Nanobody replacements against a Sphingomonadales PilZ domain-containing protein

The target is a PilZ domain-containing protein from Sphingomonadales.

Target sequence: MNAVFYSRPATPQRQREGERKSVRMIASIRERSATAHDAVISDLSRTGCRVSNIFLRAGNPIWVRFGHLAPIESRVIWARSDIAGIRFEHPLHPAVLDHITNRVAR

Starting nanobody, numbered sequentially along the chain: QVQLVESGGGLVQPGGSLRLSCAASGFTFSNYLMNWYRQVPGQGLEWVTSISDEGDTAYADSVKGRFTVSRDNPKSTVSLQMNSLKPEDTGVYYCMAIDMRNLDVYHWGQGTQVTVSS

This is the structural model for those sequences.
Amino acid sequence: MNAVFYSRPATPQRQREGERKSVRMIASIRERSATAHDAVISDLSRTGCRVSNIFLRAGNPIWVRFGHLAPIESRVIWARSDIAGIRFEHPLHPAVLDHITNRVAR
Amino acid sequence: QVQLVESGGGLVQPGGSLRLSCAASGFTFSNYLMNWYRQVPGQGLEWVTSISDEGDTAYADSVKGRFTVSRDNPKSTVSLQMNSLKPEDTGVYYCMAIDMRNLDVYHWGQGTQVTVSS
Repeated sequence: MNAVFYSRPATPQRQREGERKSVRMIASIRERSATAHDAVISDLSRTGCRVSNIFLRAGNPIWVRFGHLAPIESRVIWARSDIAGIRFEHPLHPAVLDHITNRVAR
Repeated sequence: QVQLVESGGGLVQPGGSLRLSCAASGFTFSNYLMNWYRQVPGQGLEWVTSISDEGDTAYADSVKGRFTVSRDNPKSTVSLQMNSLKPEDTGVYYCMAIDMRNLDVYHWGQGTQVTVSS
């Protein structure tokens, strides 16, 4: 592993770990053994996001796909009506978050 | 065993172009999110652009419209076409790969110097 030799210098203050970003984007969400559905994503961070326009159940595993990125394993933490809070099973690397928030539509 | 080797850096005048390349080996290239970072003098390391395993691209605002990232999975390479270069683009450019099947696994290249100066 080359992390020590190529470790990044001090991170610019505006891109700190754990920071939630106010976004509004469409992602495809699938539950186990179900068809994927589009939903609205907001309050995105390395650890999770808020989703709306979808009915989910707290505790359920889901897969969130942003654009054509590989599906991200996630879990529904809470759900109320057509809104839910989502935690990613593994926190996203900052580059993955940057990719998601700066995608060029195809 | 894992290697990422950047090339194509150099000295160029403002308004000029360069094409960077990153050759990858030792891992299954097609499963990786490929990234370009740069270390600009007097600033921290900053994300420049990325391209997903399925070809989805993203760009930092400072390079949109001037830089184009692409990948050639059969050749295990990612490329960065840099047009309309500015002095503020000067820095060391690093290729970085993230395994999208295991987000804890990522690799850095050694970097290539780009200098934009009269």

All structures and outcomes here are model predictions, and none has been checked by experiment.

Predicted affinity for the first candidate, Glu54Tyr + Thr57Ala + Leu103Gln + Tyr106Asn, goes up. In CDR3, Leu103 only grazes the target, whereas Gln103 packs against target Leu92, His93 and Val96 and hydrogen-bonds to the His93 backbone. Asn106 gives up most of tyrosine's contact with that histidine. In CDR2, Tyr54 stays against target His68 but loses the salt bridge to Arg65, and Ala57 keeps the backbone bond to target Val104. Gln103 looks like the main gain, though this candidate cannot isolate it. All four carry forward as the reference, the best design so far.

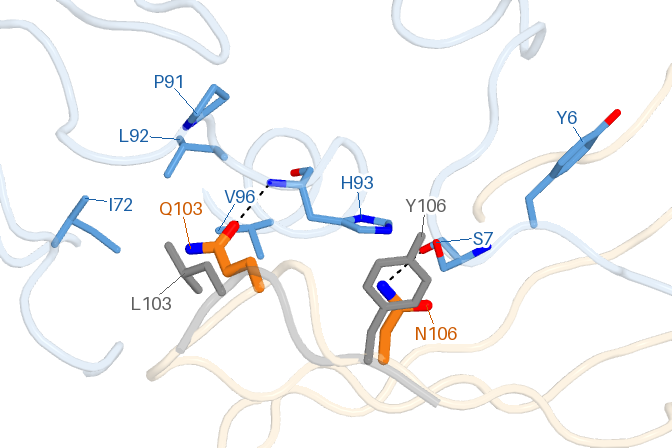
Leu103Gln and Tyr106Asn near target Leu92, His93 and Val96, with old side chains gray, new ones orange and target residues blue. Each close-up shows one of several predicted models, with close polar atoms joined by dashes; the text follows the consensus of the predictions, so the two can differ.

The predicted annotation for Tyr54Val is affinity-neutral. Valine still packs on target His68, and its backbone bonds to target Arg106, while the binder's Asp56 loses its packing on His68. An aromatic ring seems unnecessary here. The reference keeps Tyr54.

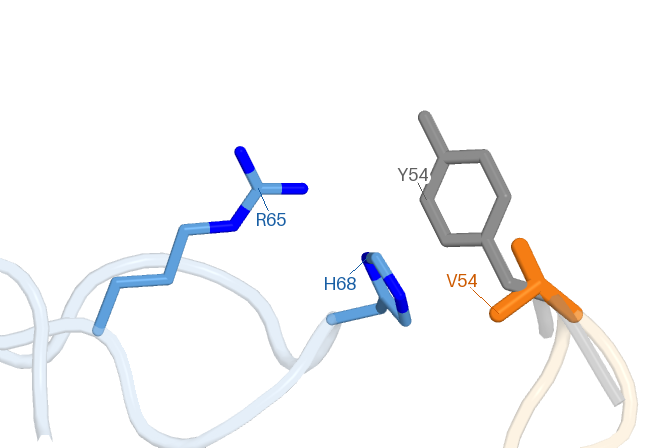
Tyr54Val with target Arg65 and His68.

The modelled consequence of Ser50Gln + Ser52Ala + Asp56Thr is greatly weakened binding. This CDR2 candidate cannot be placed reliably on the target. In the reference, Ser50 hydrogen-bonds to target His99, Ser52 lies just beside it, and Asp56 meets target His68, Arg103 and Arg106. Crowding the histidine or removing a charge near the arginines could each be responsible.

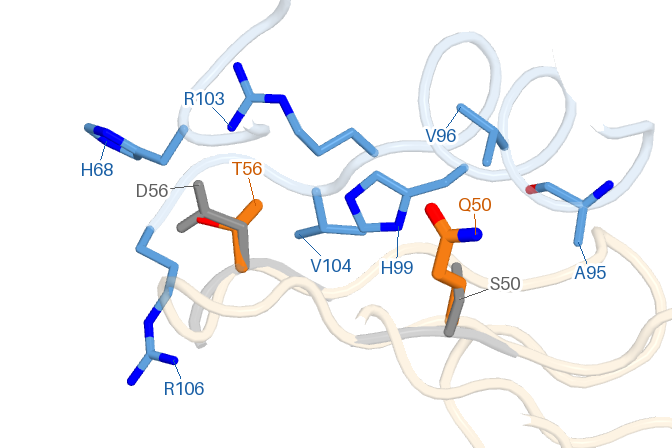
Asp56Thr and Ser50Gln laid onto the earlier design's pose, near target His68, His99 and Arg106.

Predicted affinity for the Gln103Leu variant goes down. Restoring leucine removes the hydrogen bond to the target's His93 backbone and leaves only glancing contact with His90 and Leu92. This isolates the value of Gln103, probably because its amide can bond to exposed backbone where a hydrocarbon cannot.

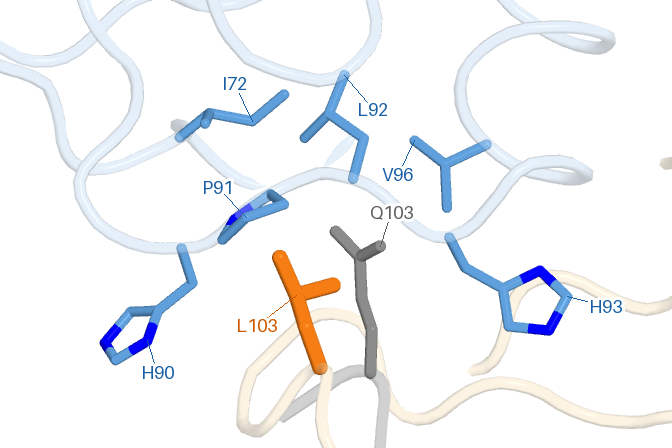
Gln103Leu with target His90, Leu92, His93 and Val96.

Gln103Met is annotated as strongly affinity-reducing in the model. The nanobody shifts, putting Met103 against target Trp78, and the binder's Ala57 and Tyr59 lose contact with target Val104. Methionine has comparable reach but no amide, which again suggests that the hydrogen bond matters. Gln103 stays.

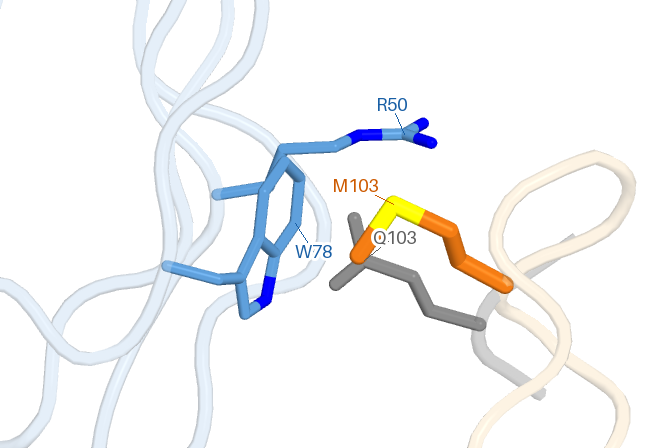
Gln103Met near target Arg50 and Trp78, with the old binder laid onto the new pose.

The expected consequence of Ala57Gln is preserved binding. This CDR2 position bonds to target Val104 backbone to backbone, which glutamine does just as well. The binder's Tyr59 gains a similar bond to target Asn102 without a clear benefit, so the reference stands.

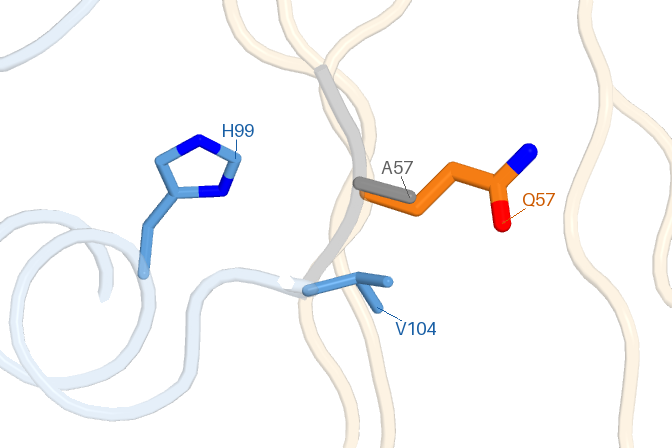
Ala57Gln with target His99 and Val104.

Predicted affinity for Asn35Gly + Ala58Ile + Asn106Asp falls sharply, and no dependable pose emerges. Asn35 in CDR1 and Asn106 in CDR3 only brush target Ala95 and His93, respectively, whereas Ala58 in CDR2 sits against target His99 and Asn102. A branched isoleucine may not fit there, but the other replacements could also contribute.

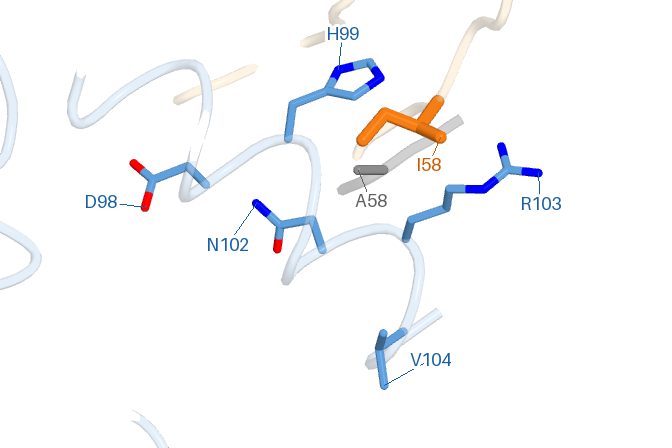
Ala58Ile near target Asp98, His99 and Asn102.

The computed annotation for Ser52Asp is affinity-enhancing. Serine scarcely reaches target Leu69 and His99, while aspartate packs on both and hydrogen-bonds to His99. A carboxylate is a good acceptor for a histidine NH, which plausibly explains the gain. Nearby, the binder's Asp56 trades packing on target His68 for a hydrogen bond, and framework Tyr94 meets target Pro9. Asp52 joins the reference.

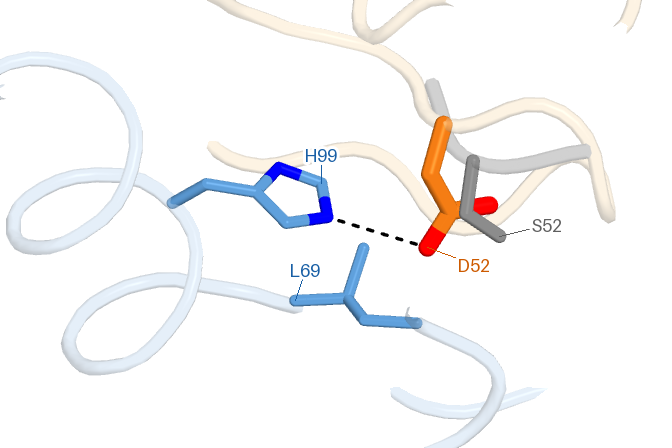
Ser52Asp with target Leu69 and His99.

The predicted consequence of Asp52Thr + Gly55Leu + Ala58Lys + Asp104Glu is much weaker binding. Thr52 loses the hydrogen bond to target His99, and neither Leu55 in CDR2 nor Glu104 in CDR3 makes lasting contact. Lys58 reaches the target's His99 backbone, but the pose moves, breaking the bonds from binder Asp56 to target His68 and binder Ala57 to target Val104. New contacts apparently do not repay a disturbed CDR2.

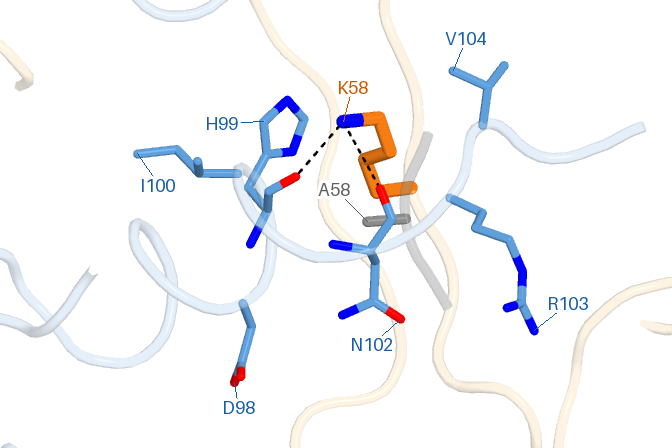
Ala58Lys near target His99, Asn102 and Val104.

Predicted affinity for Tyr54Glu + Gln103Leu + Asn106Tyr drops steeply. These starting residues bring a hydrogen bond from Glu54 to target His68 and packing of Tyr106 on target His93. However, Leu103 cannot bond to the His93 backbone, and the binder's Leu33 and Asp52 lose packing on target Val96 and Leu69, respectively. Gln103Leu is unfavorable alone, so it probably explains part of the loss.

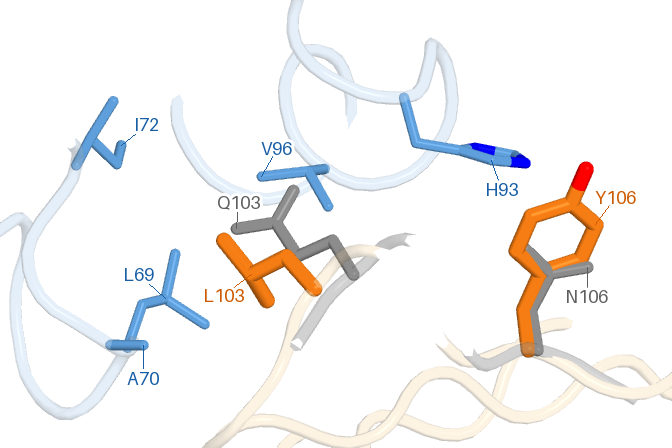
Gln103Leu and Asn106Tyr near target His93 and Val96, with the old binder laid onto the new pose.

Asp99Ser is annotated as affinity-neutral in the prediction. Neither side chain at this CDR3 position holds a steady contact with the target, so the charge seems dispensable. Framework Trp47 loses its packing on target Ala95 at no evident cost. The reference is unchanged.

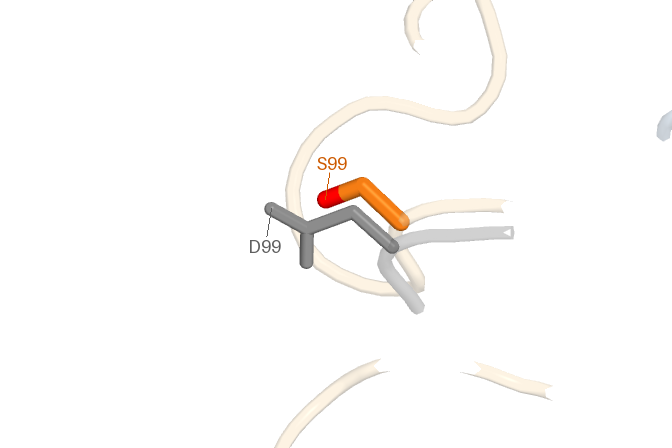
Asp99Ser, with no target residue close enough to be drawn.

The computed consequence of Ser50Arg + Asp56Asn + Ala58Tyr + Tyr59Leu is severely weakened binding, with no trustworthy placement. Ser50 and Ala58 are small residues lying against target His99, so arginine and tyrosine may overfill the space. Asn56 also removes a negative charge near target Arg106, while Tyr59 has little contact to lose. Their separate effects are unknown.

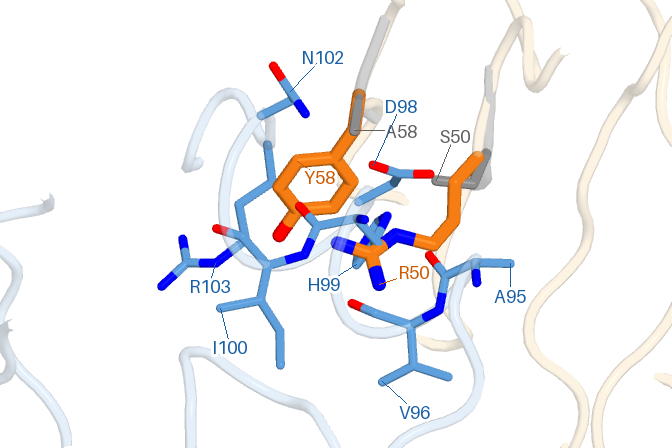
Ala58Tyr and Ser50Arg laid onto the earlier design's pose, near target Asp98, His99 and Asn102.

Predicted affinity for Leu33Ala + Asn35Tyr + Asp52Leu + Tyr54Arg goes far down, again without a credible pose. In CDR1, alanine shortens a side chain that covers target Val96 and His99, and tyrosine adds bulk near target Ala95. Leu52 cannot reproduce aspartate's hydrogen bond, and Arg54 brings positive charge toward an arginine-rich part of the target. Any of these could hurt.

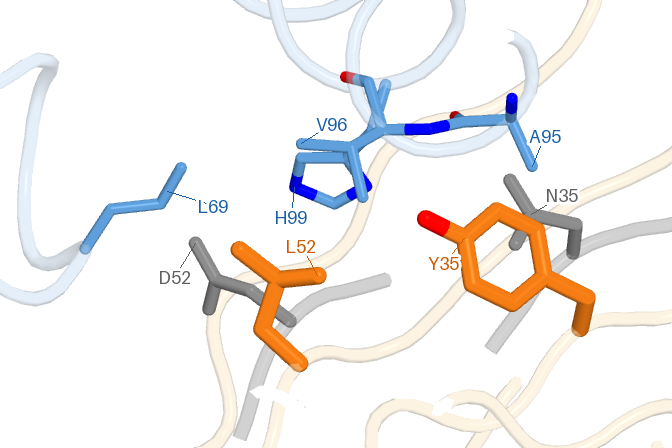
Asp52Leu and Asn35Tyr near target Leu69, Ala95, Val96 and His99.

The modelled annotation for Ala57Val is affinity-neutral. The backbone bond to target Val104 survives the branched side chain, although framework Trp108 loses contact with target Arg8. The reference keeps alanine.

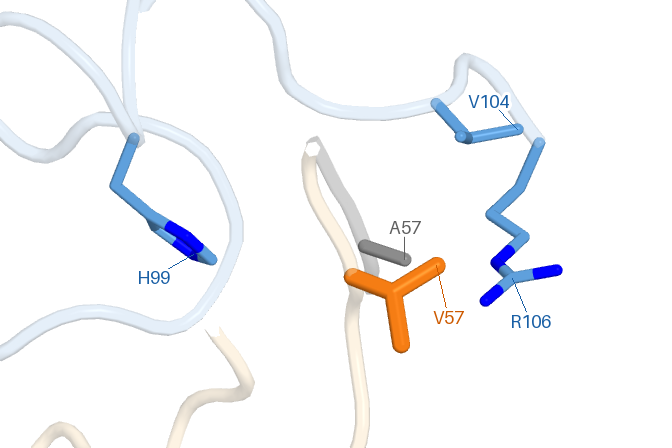
Ala57Val with target His99, Val104 and Arg106.

The expected consequence of Tyr54Glu + Ala58Asn + Met100Val + Asn106Phe is greatly weakened binding. Glu54 forms a salt bridge with target Arg65, Asn58 hydrogen-bonds to target His99, and Phe106 packs on target His93. But the shorter Val100 in CDR3 no longer reaches target Val96, and the pose shifts, costing the bonds from binder Asp52 to target His99 and binder Ala57 to target Val104. Those losses appear to outweigh the gains.

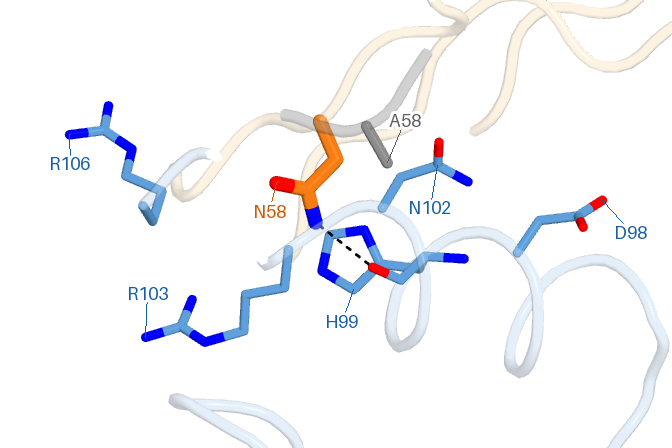
Ala58Asn near target His99, Asn102 and Arg103.

Predicted affinity for the Ala57Phe variant stays about the same. Phenylalanine keeps the backbone bond and adds packing on target Val104, while binder Asp56 loses its bond to target His68 and binder Tyr94 leaves target Pro9. Even a large ring is tolerated, but it does not enter the reference.

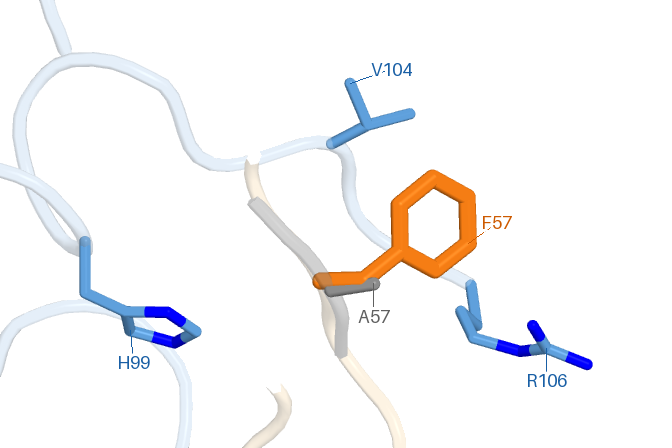
Ala57Phe with target His99, Val104 and Arg106.

The predicted annotation for Tyr59Ala + Ile98Val + Asp99Ser is affinity-enhancing. Where Tyr59 only skims target Asn102, Ala59 bonds to it backbone to backbone, and binder Asp56 gains a salt bridge with target Arg106. In CDR3, Val98 keeps contact with target His93 but gives up Val96, and Ser99 makes no steady contact. Asp99Ser is neutral alone, so a better-seated CDR2 is a plausible but unproven explanation. This candidate becomes the reference.

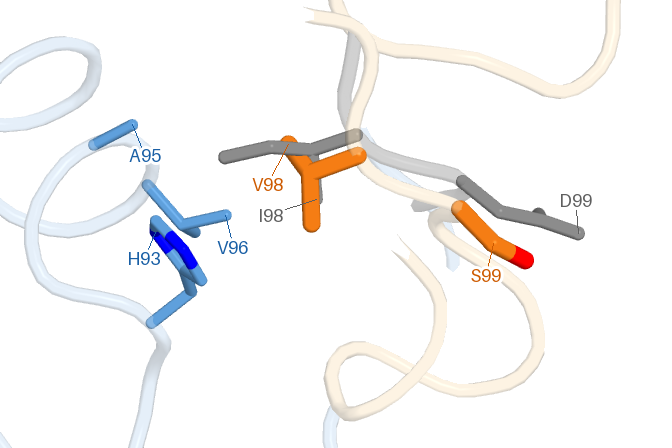
Ile98Val and Asp99Ser near target His93, Ala95 and Val96.

The modelled consequence of Asp56Thr + Ala57Glu + Gln103Asn is much weaker binding. Thr56 loses the salt bridges to target Arg103 and Arg106 and the hydrogen bond to target His68. The shorter Asn103 still bonds to the target's His93 backbone but no longer packs on Leu92 or Val96. Glu57 keeps its backbone bond, so the other two are the likelier causes.

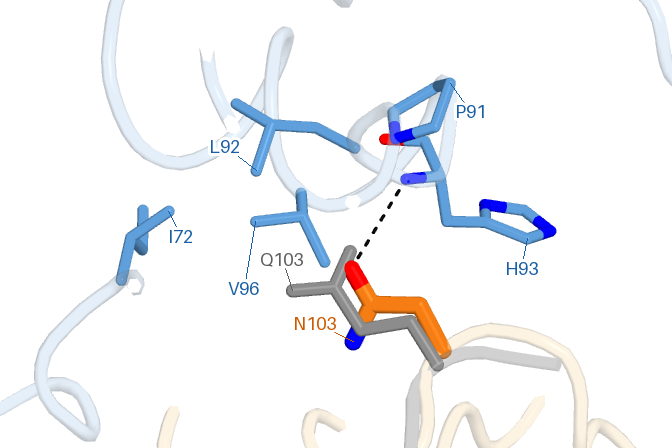
Gln103Asn with target Leu92, His93 and Val96.

The best design is therefore the reference carrying Ser52Asp + Glu54Tyr + Thr57Ala + Tyr59Ala + Ile98Val + Asp99Ser + Leu103Gln + Tyr106Asn. It is predicted to bind far better than the start, with a confidently modelled interface.

Final sequence: QVQLVESGGGLVQPGGSLRLSCAASGFTFSNYLMNWYRQVPGQGLEWVTSIDDYGDAAAADSVKGRFTVSRDNPKSTVSLQMNSLKPEDTGVYYCMAVSMRNQDVNHWGQGTQVTVSS

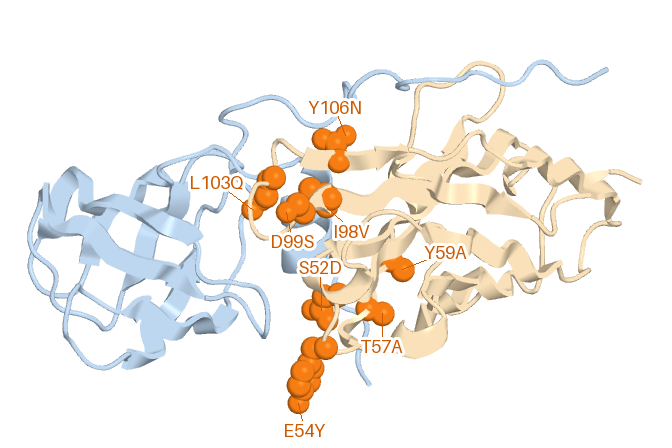
The final complex, with the target pale blue, the binder pale orange and side chains that differ from the start as orange spheres.

The predictions favor a binder that surrounds the target's short helix around Val96 and His99 and grips the loops on either side. The clearest preferences, each isolated by single replacements, are Asp52, a short hydrogen-bond acceptor for target His99, and Gln103, an amide long enough to pack on target Leu92 and Val96 while bonding to the His93 backbone. Binder Leu33, Val98 and Met100 supply hydrophobic packing along this stretch, supported by framework Tyr37 and Trp47.

In CDR2, the predictions favor a negative charge at 56, facing target Arg103 and Arg106, and small residues at 50 and 58, against target His99, though this evidence comes from combined replacements. Positions 57 and 59 bond to target Val104 and Asn102 through backbone. Position 57 accepts varied side chains, and 54 takes tyrosine or valine. The things to avoid are leucine or methionine at 103, probably extra bulk at 50 and 58, and new contacts that come at the price of moving CDR2 off its backbone bonds.